Side-chain preferences of an antibody Fv modelled against a Pedobacter lipocalin-like protein

The target is a lipocalin-like domain-containing protein from Pedobacter, possibly just one domain of it: MAFVALLFIACNGISQNNITGTYVNHASSEFSVADDTLIVEHDKDHNYLIHRTTKFQVIDEAGKKGRPQHETEEWKAVFDEGSQSMTENRKGRIISFDLTKGILTLENSTYQRIN

The starting design is an antibody Fv with these heavy and light variable domains: VH: QVQLVQSGAEVKKPGSSVKVSCKASGGIFRNYAYSWVRQAPGQGLEWMGGIIPLTGIANYAQKFQGRVTITADESTSTAYMELSSLRSEDTAVYYCARGEDGKLYFEFWGQGTLVTVSS VL: DIVMTQSPDSLAVSLGERATINCKSSQSLFDLDDFAHALAWYQQKPGQPPKLLIYWASTRASGVPDRFSGSGSGTDFTLTISSLQAEDVAVYYCQQHEELPLTFGQGTKVEIK

Binder residues carry the prefix H: or L: and are numbered sequentially along each chain; target residues have no prefix. All structures and binding effects described here are computed, and none has been measured.

The site consists mostly of strands, with a loop bearing Arg90 and Lys91. In the starting model, CDR-H2 rests on Thr87 and Ile94, while H:Leu104 of CDR-H3 lies against Lys91. Acidic residues of CDR-L1 and CDR-L3 form salt bridges with Arg52, Arg90, Lys91 and Arg93, and hydrophobic residues of CDR-L1 reach Phe56 and its surroundings. Each mutant is made from, and compared with, the best design up to that point, called the working design.

H:Ile57→Thr leaves predicted affinity about the same. Isoleucine at this CDR-H2 position packs against Thr87, and the smaller, more polar threonine does so too, suggesting that the contact does not need a large hydrophobic group. The starting sequence remains the working design.

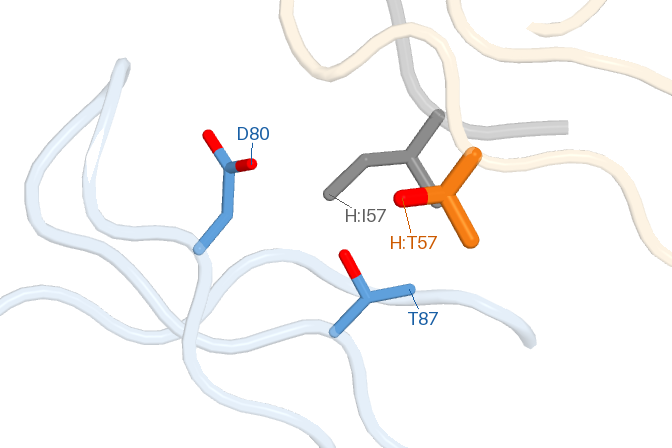
H:Ile57→Thr beside Asp80 and Thr87, with the old side chain in gray, the new one in orange and target residues in blue. Here and below, any dashes link polar atoms that lie close in one sampled model; a bond that most other predictions lack is treated as absent in the text.

With L:Asp31→Glu, predicted affinity rises. The aspartate in CDR-L1 forms a salt bridge with Lys91; glutamate, longer by a methylene, keeps it, packs against that lysine and also pairs with Arg90. The extra reach plausibly outweighs a new approach to the like-charged Glu73. Other contacts shift as well: CDR-H2 gains packing on Val78, Ser83 and Ser85, while L:Phe30 leaves Phe56, L:Leu32 leaves Glu73 and L:Asp33 loses its bridge to Lys91. The mutation is carried forward.

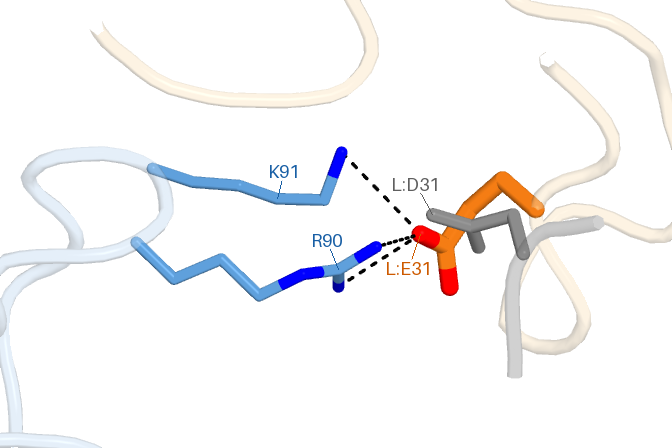
L:Asp31→Glu with the target's Arg90 and Lys91.

H:Gly99→Ser gives higher predicted affinity. Neither residue makes steady contact with the target from this CDR-H3 position, so the effect appears indirect. H:Leu54 and H:Asp101 now pack against Ile94, whereas H:Thr55 leaves it and L:Glu99 loses its salt bridge to Arg90. Serine allows fewer backbone conformations than glycine and may steady the loop, although the contacts cannot establish this. It joins the working design.

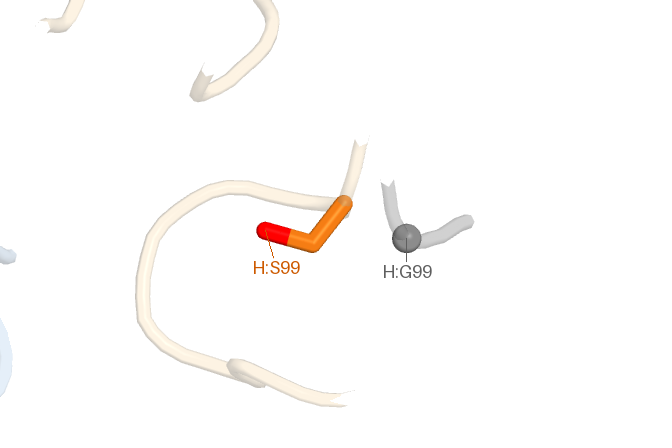
H:Gly99→Ser, with no target residue near enough to be drawn.

After L:Leu100→Phe in CDR-L3, predicted affinity is essentially unchanged. Both residues pack against Arg90 and Lys91 and share a main-chain hydrogen bond with Arg90. The ring also reaches Gly92, and L:Glu99 regains its salt bridge, without evident benefit. Leucine stays.

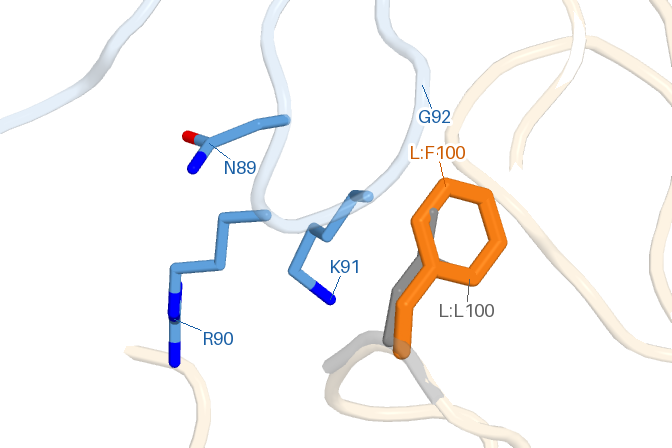
L:Leu100→Phe alongside Asn89, Arg90, Lys91 and Gly92.

Predicted affinity falls with L:Glu98→Pro. This CDR-L3 glutamate forms salt bridges with Arg90 and Lys91, and proline retains only the backbone hydrogen bond to Lys91. Nearby, L:Glu99 pairs with Arg90 and L:Glu31 is no longer close to Glu73. Because proline both removes a charge and constrains the main chain, this mutant alone cannot identify the cause. It is set aside.

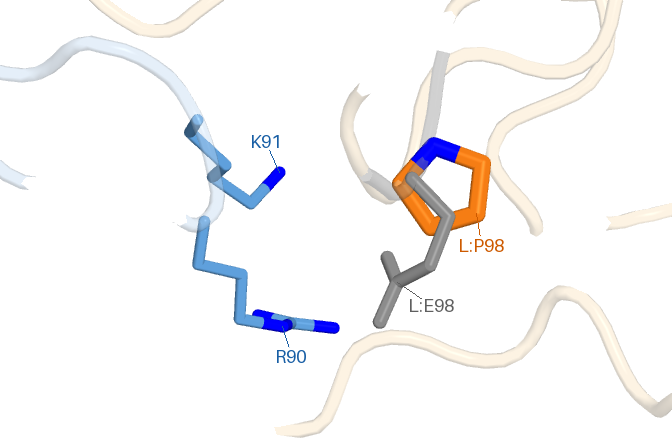
L:Glu98→Pro facing Arg90 and Lys91.

H:Thr55→Leu lowers predicted affinity. The CDR-H2 threonine packs against Ser85 and hydrogen-bonds to Thr87. Leucine touches Met86, Thr87 and Ile94 but has no hydroxyl for that bond, and its neighbour H:Leu54 loses contact with Ser83 and Ile94. A small polar residue seems to suit this hydroxyl-bearing strand better than a bulky one that unsettles adjacent packing, and threonine is kept.

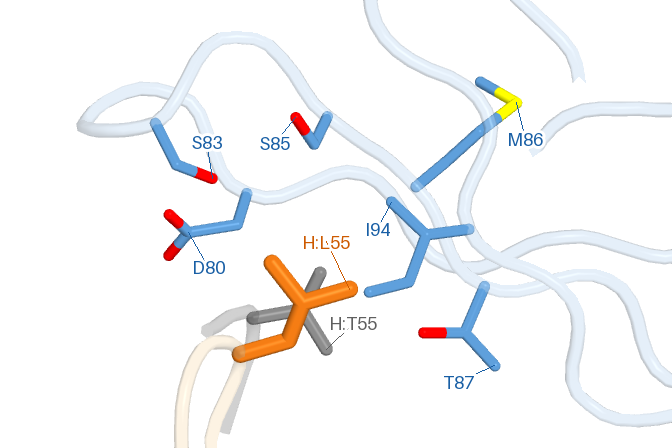
H:Thr55→Leu among Asp80, Ser83, Ser85, Met86, Thr87 and Ile94.

For L:Glu98→Gln, predicted affinity holds roughly level. The contact changes match those seen with proline: this position loses its salt bridges and keeps the backbone hydrogen bond, L:Glu99 pairs with Arg90, and L:Glu31 is clear of Glu73. The charge therefore looks dispensable, perhaps because neighbouring acids compensate, and proline's penalty more likely stems from its rigid ring or the loss of a long polar side chain. The working design retains glutamate.

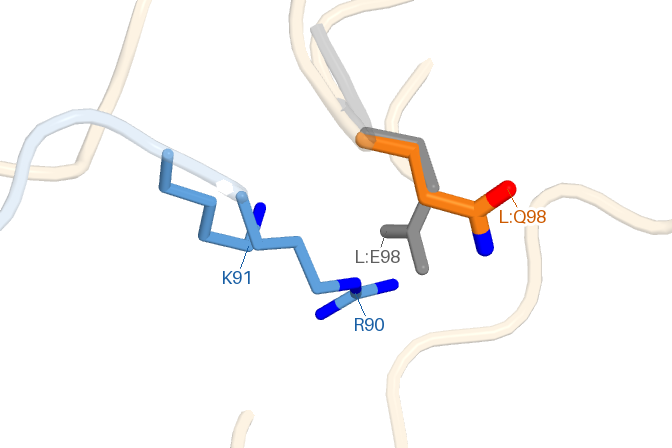
L:Glu98→Gln next to Arg90 and Lys91.

With H:Gly102→Leu, predicted affinity is far lower. The CDR-H3 glycine only grazes Lys91, Gly92, Arg93 and Glu107. Leucine packs against Arg93, and L:Glu99 gains contact with Arg90, but H:Leu54 lifts off Ser83 and Ile94 and H:Thr55 off Ser85. A side chain here may wedge the heavy chain away from the target, or the loop may need a conformation that favors glycine. The mutation is dropped.

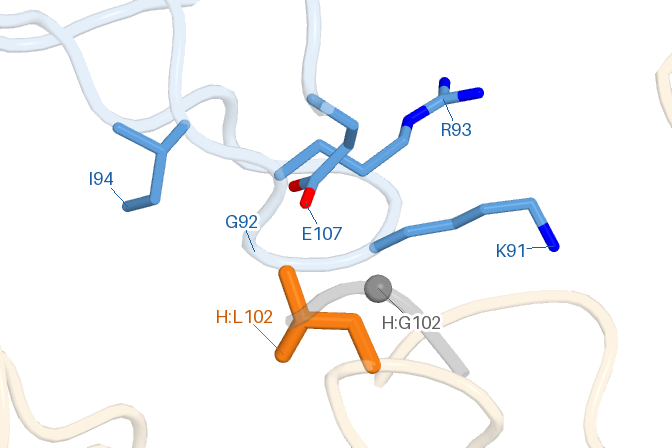
H:Gly102→Leu amid Lys91, Gly92, Arg93, Ile94 and Glu107.

Predicted affinity rises on making H:Ile52→Thr in CDR-H2. Threonine preserves the packing of isoleucine against Ile94 and adds a hydrogen bond to Thr87, while H:Thr55 gains contact with Met86. Either the hydroxyl or the reduced bulk could be responsible, since both arrive in one substitution. This mutant becomes the working design.

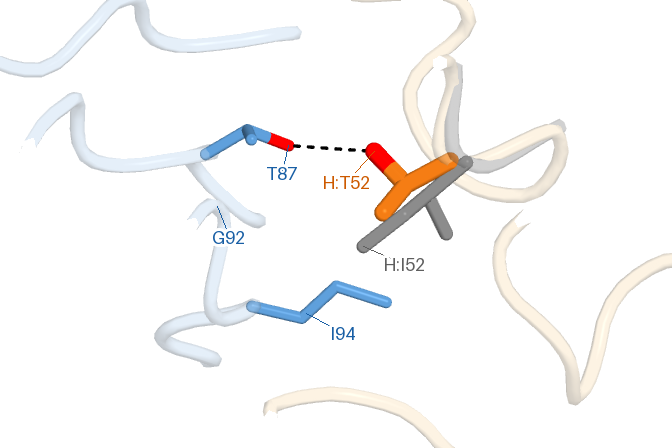
H:Ile52→Thr with Thr87, Gly92 and Ile94.

H:Ile57→Gln makes no appreciable difference to predicted affinity. Glutamine lies against Val78 and Thr87 just as isoleucine does. Added packing of H:Thr52 on Thr87 and a backbone hydrogen bond from L:His97 to Lys91 bring no clear gain. Together with the earlier threonine, this suggests a tolerant position, and isoleucine remains.

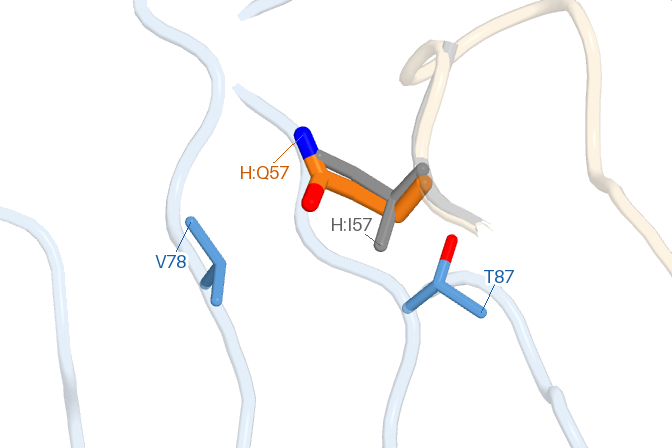
H:Ile57→Gln against Val78 and Thr87.

On H:Leu104→Asp, predicted affinity falls steeply. Leucine in CDR-H3 packs against Lys91, but the mutant cannot be placed on the target with confidence, so its contacts are unknown. An acid might seem a natural partner for lysine, yet lysine also has a long hydrocarbon stem. Aspartate would cover that poorly and add charge where L:Glu31 and L:Glu98 already engage the amine, which may explain the loss. Leucine is retained.

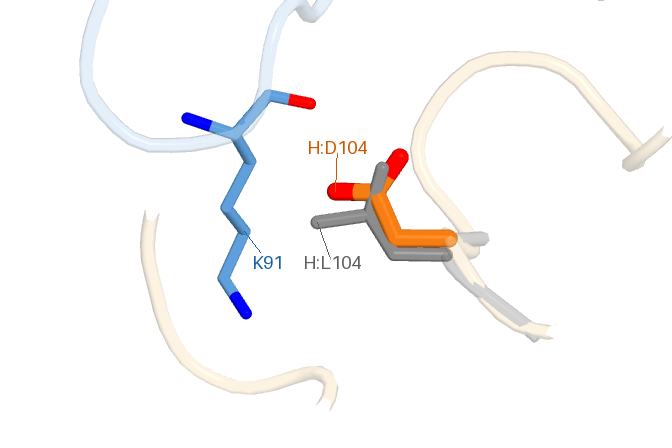
H:Leu104→Asp near Lys91, with the mutant laid onto the working design's pose.

Predicted affinity scarcely moves with L:Leu100→Ile. The main-chain hydrogen bond to Arg90 persists, as does the packing against Arg90 and Lys91, and H:Asn59 gains a hydrogen bond to the Glu88 backbone. As with phenylalanine, the exact hydrophobic shape seems to matter little while these contacts survive. The working design is unaltered.

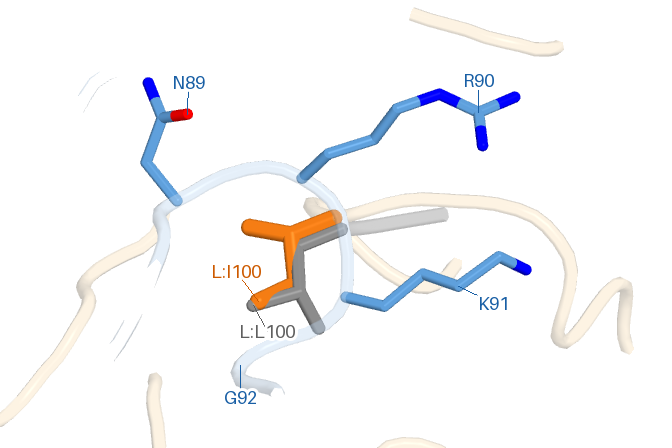
L:Leu100→Ile beside Asn89, Arg90, Lys91 and Gly92.

H:Gly102→Gln yields lower predicted affinity. Where glycine brushes Lys91, Arg93 and Glu107, glutamine packs against Ile94, and H:Asp101 loses both its packing on Ile94 and its hydrogen bond to that residue's backbone. Since polar and hydrophobic replacements each gain a contact while disrupting others, limited room or backbone geometry is a likelier explanation than polarity. Glycine stays.

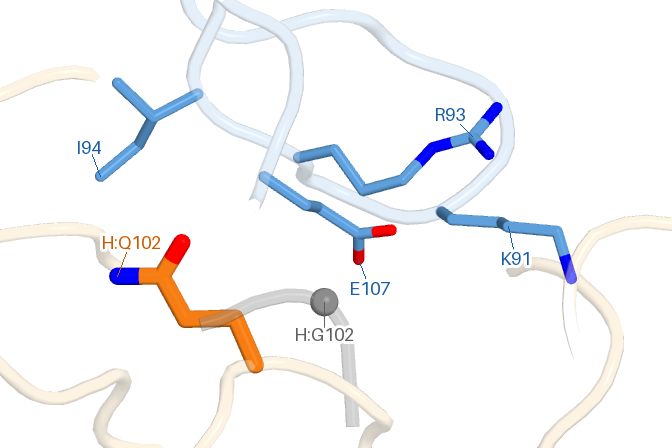
H:Gly102→Gln with Lys91, Arg93, Ile94 and Glu107.

With H:Thr52→Val, predicted affinity is much as before. Valine, similar in shape to threonine, keeps the packing on Ile94 but cannot hydrogen-bond to Thr87. That bond thus appears to contribute little overall, and the earlier gain over isoleucine is better attributed to a smaller branched side chain. The working design keeps threonine.

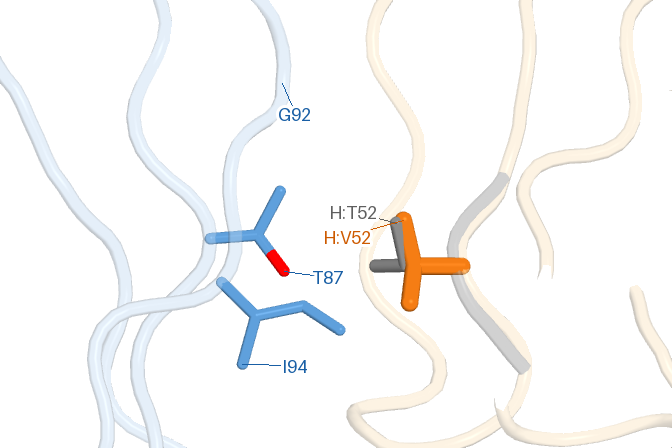
H:Thr52→Val near Thr87, Gly92 and Ile94.

L:Glu99→Met neither raises nor lowers predicted affinity noticeably. This CDR-L3 glutamate now makes only glancing contact with Arg90 and Lys91, whereas methionine packs against Arg90. H:Asn59 gains a hydrogen bond to the Glu88 backbone, and L:Glu98 loses its backbone bond to Lys91. These changes may offset each other, and the charge appears unnecessary here. The mutation is not adopted.

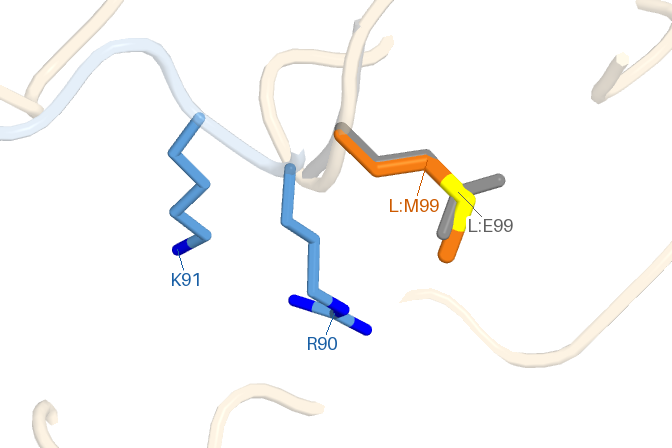
L:Glu99→Met beside Arg90 and Lys91.

Predicted affinity stays about level after H:Leu104→Ile. Both isomers pack against Lys91. Set beside the aspartate mutant, this suggests that hydrophobic bulk matters here and the position of the branch much less. Leucine remains in place.

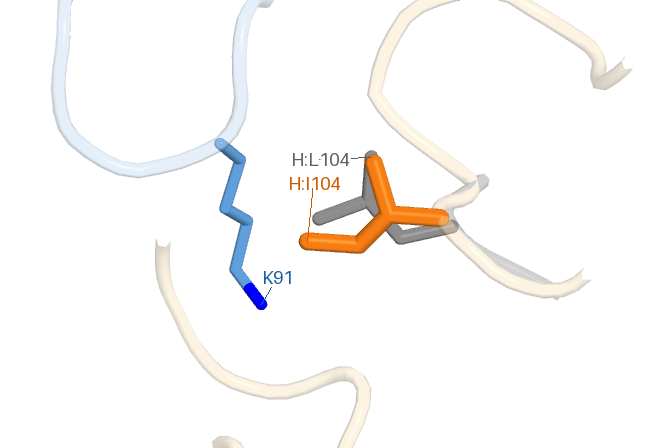
H:Leu104→Ile against Lys91.

The best design overall carries L:Asp31→Glu, H:Gly99→Ser and H:Ile52→Thr. Its predicted affinity is far higher than that of the starting design, and its interface is modelled with confidence.

Its sequence is: VH: QVQLVQSGAEVKKPGSSVKVSCKASGGIFRNYAYSWVRQAPGQGLEWMGGITPLTGIANYAQKFQGRVTITADESTSTAYMELSSLRSEDTAVYYCARSEDGKLYFEFWGQGTLVTVSS VL: DIVMTQSPDSLAVSLGERATINCKSSQSLFELDDFAHALAWYQQKPGQPPKLLIYWASTRASGVPDRFSGSGSGTDFTLTISSLQAEDVAVYYCQQHEELPLTFGQGTKVEIK

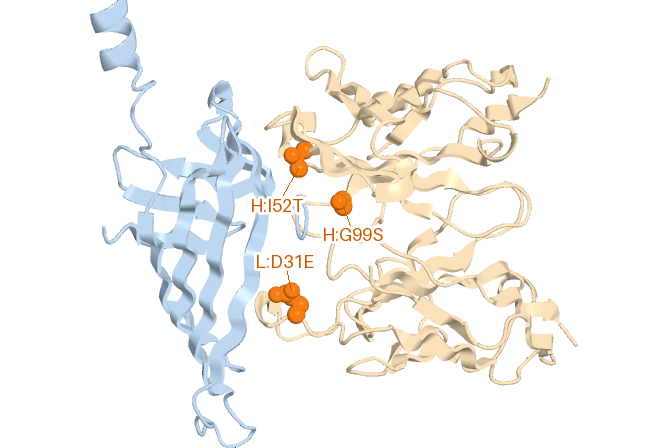
The whole final complex, with the target in pale blue, the binder in pale orange and the side chains that differ from the start as orange spheres.

The predictions favor a binder that meets the Arg90–Lys91 loop with both charge and hydrophobic cover. That means the reach of glutamate at L:31, an aliphatic side chain at H:104, and a hydrophobic residue at L:100, whose main chain bonds to Arg90. Around this centre, L:Asp33 pairs with Arg52 and Arg93, H:Lys103 pairs with Glu107, L:Leu32 covers Thr54, Phe56 and Glu71, and L:Phe35 covers Phe31 and Val58, although none of these binder residues is tested by mutation.

Over Thr87 and Ile94, the models prefer compact side chains: threonine or valine at H:52 and threonine at H:55, with H:Leu54 and H:Asp101 left free to settle on Ile94. In CDR-H3 they favor serine at H:99 and glycine at H:102. There is latitude at H:57, and either L:98 or L:99 can individually give up its charge. The changes to avoid, on these predictions, are bulk at H:102 or H:55, proline at L:98 and aspartate at H:104.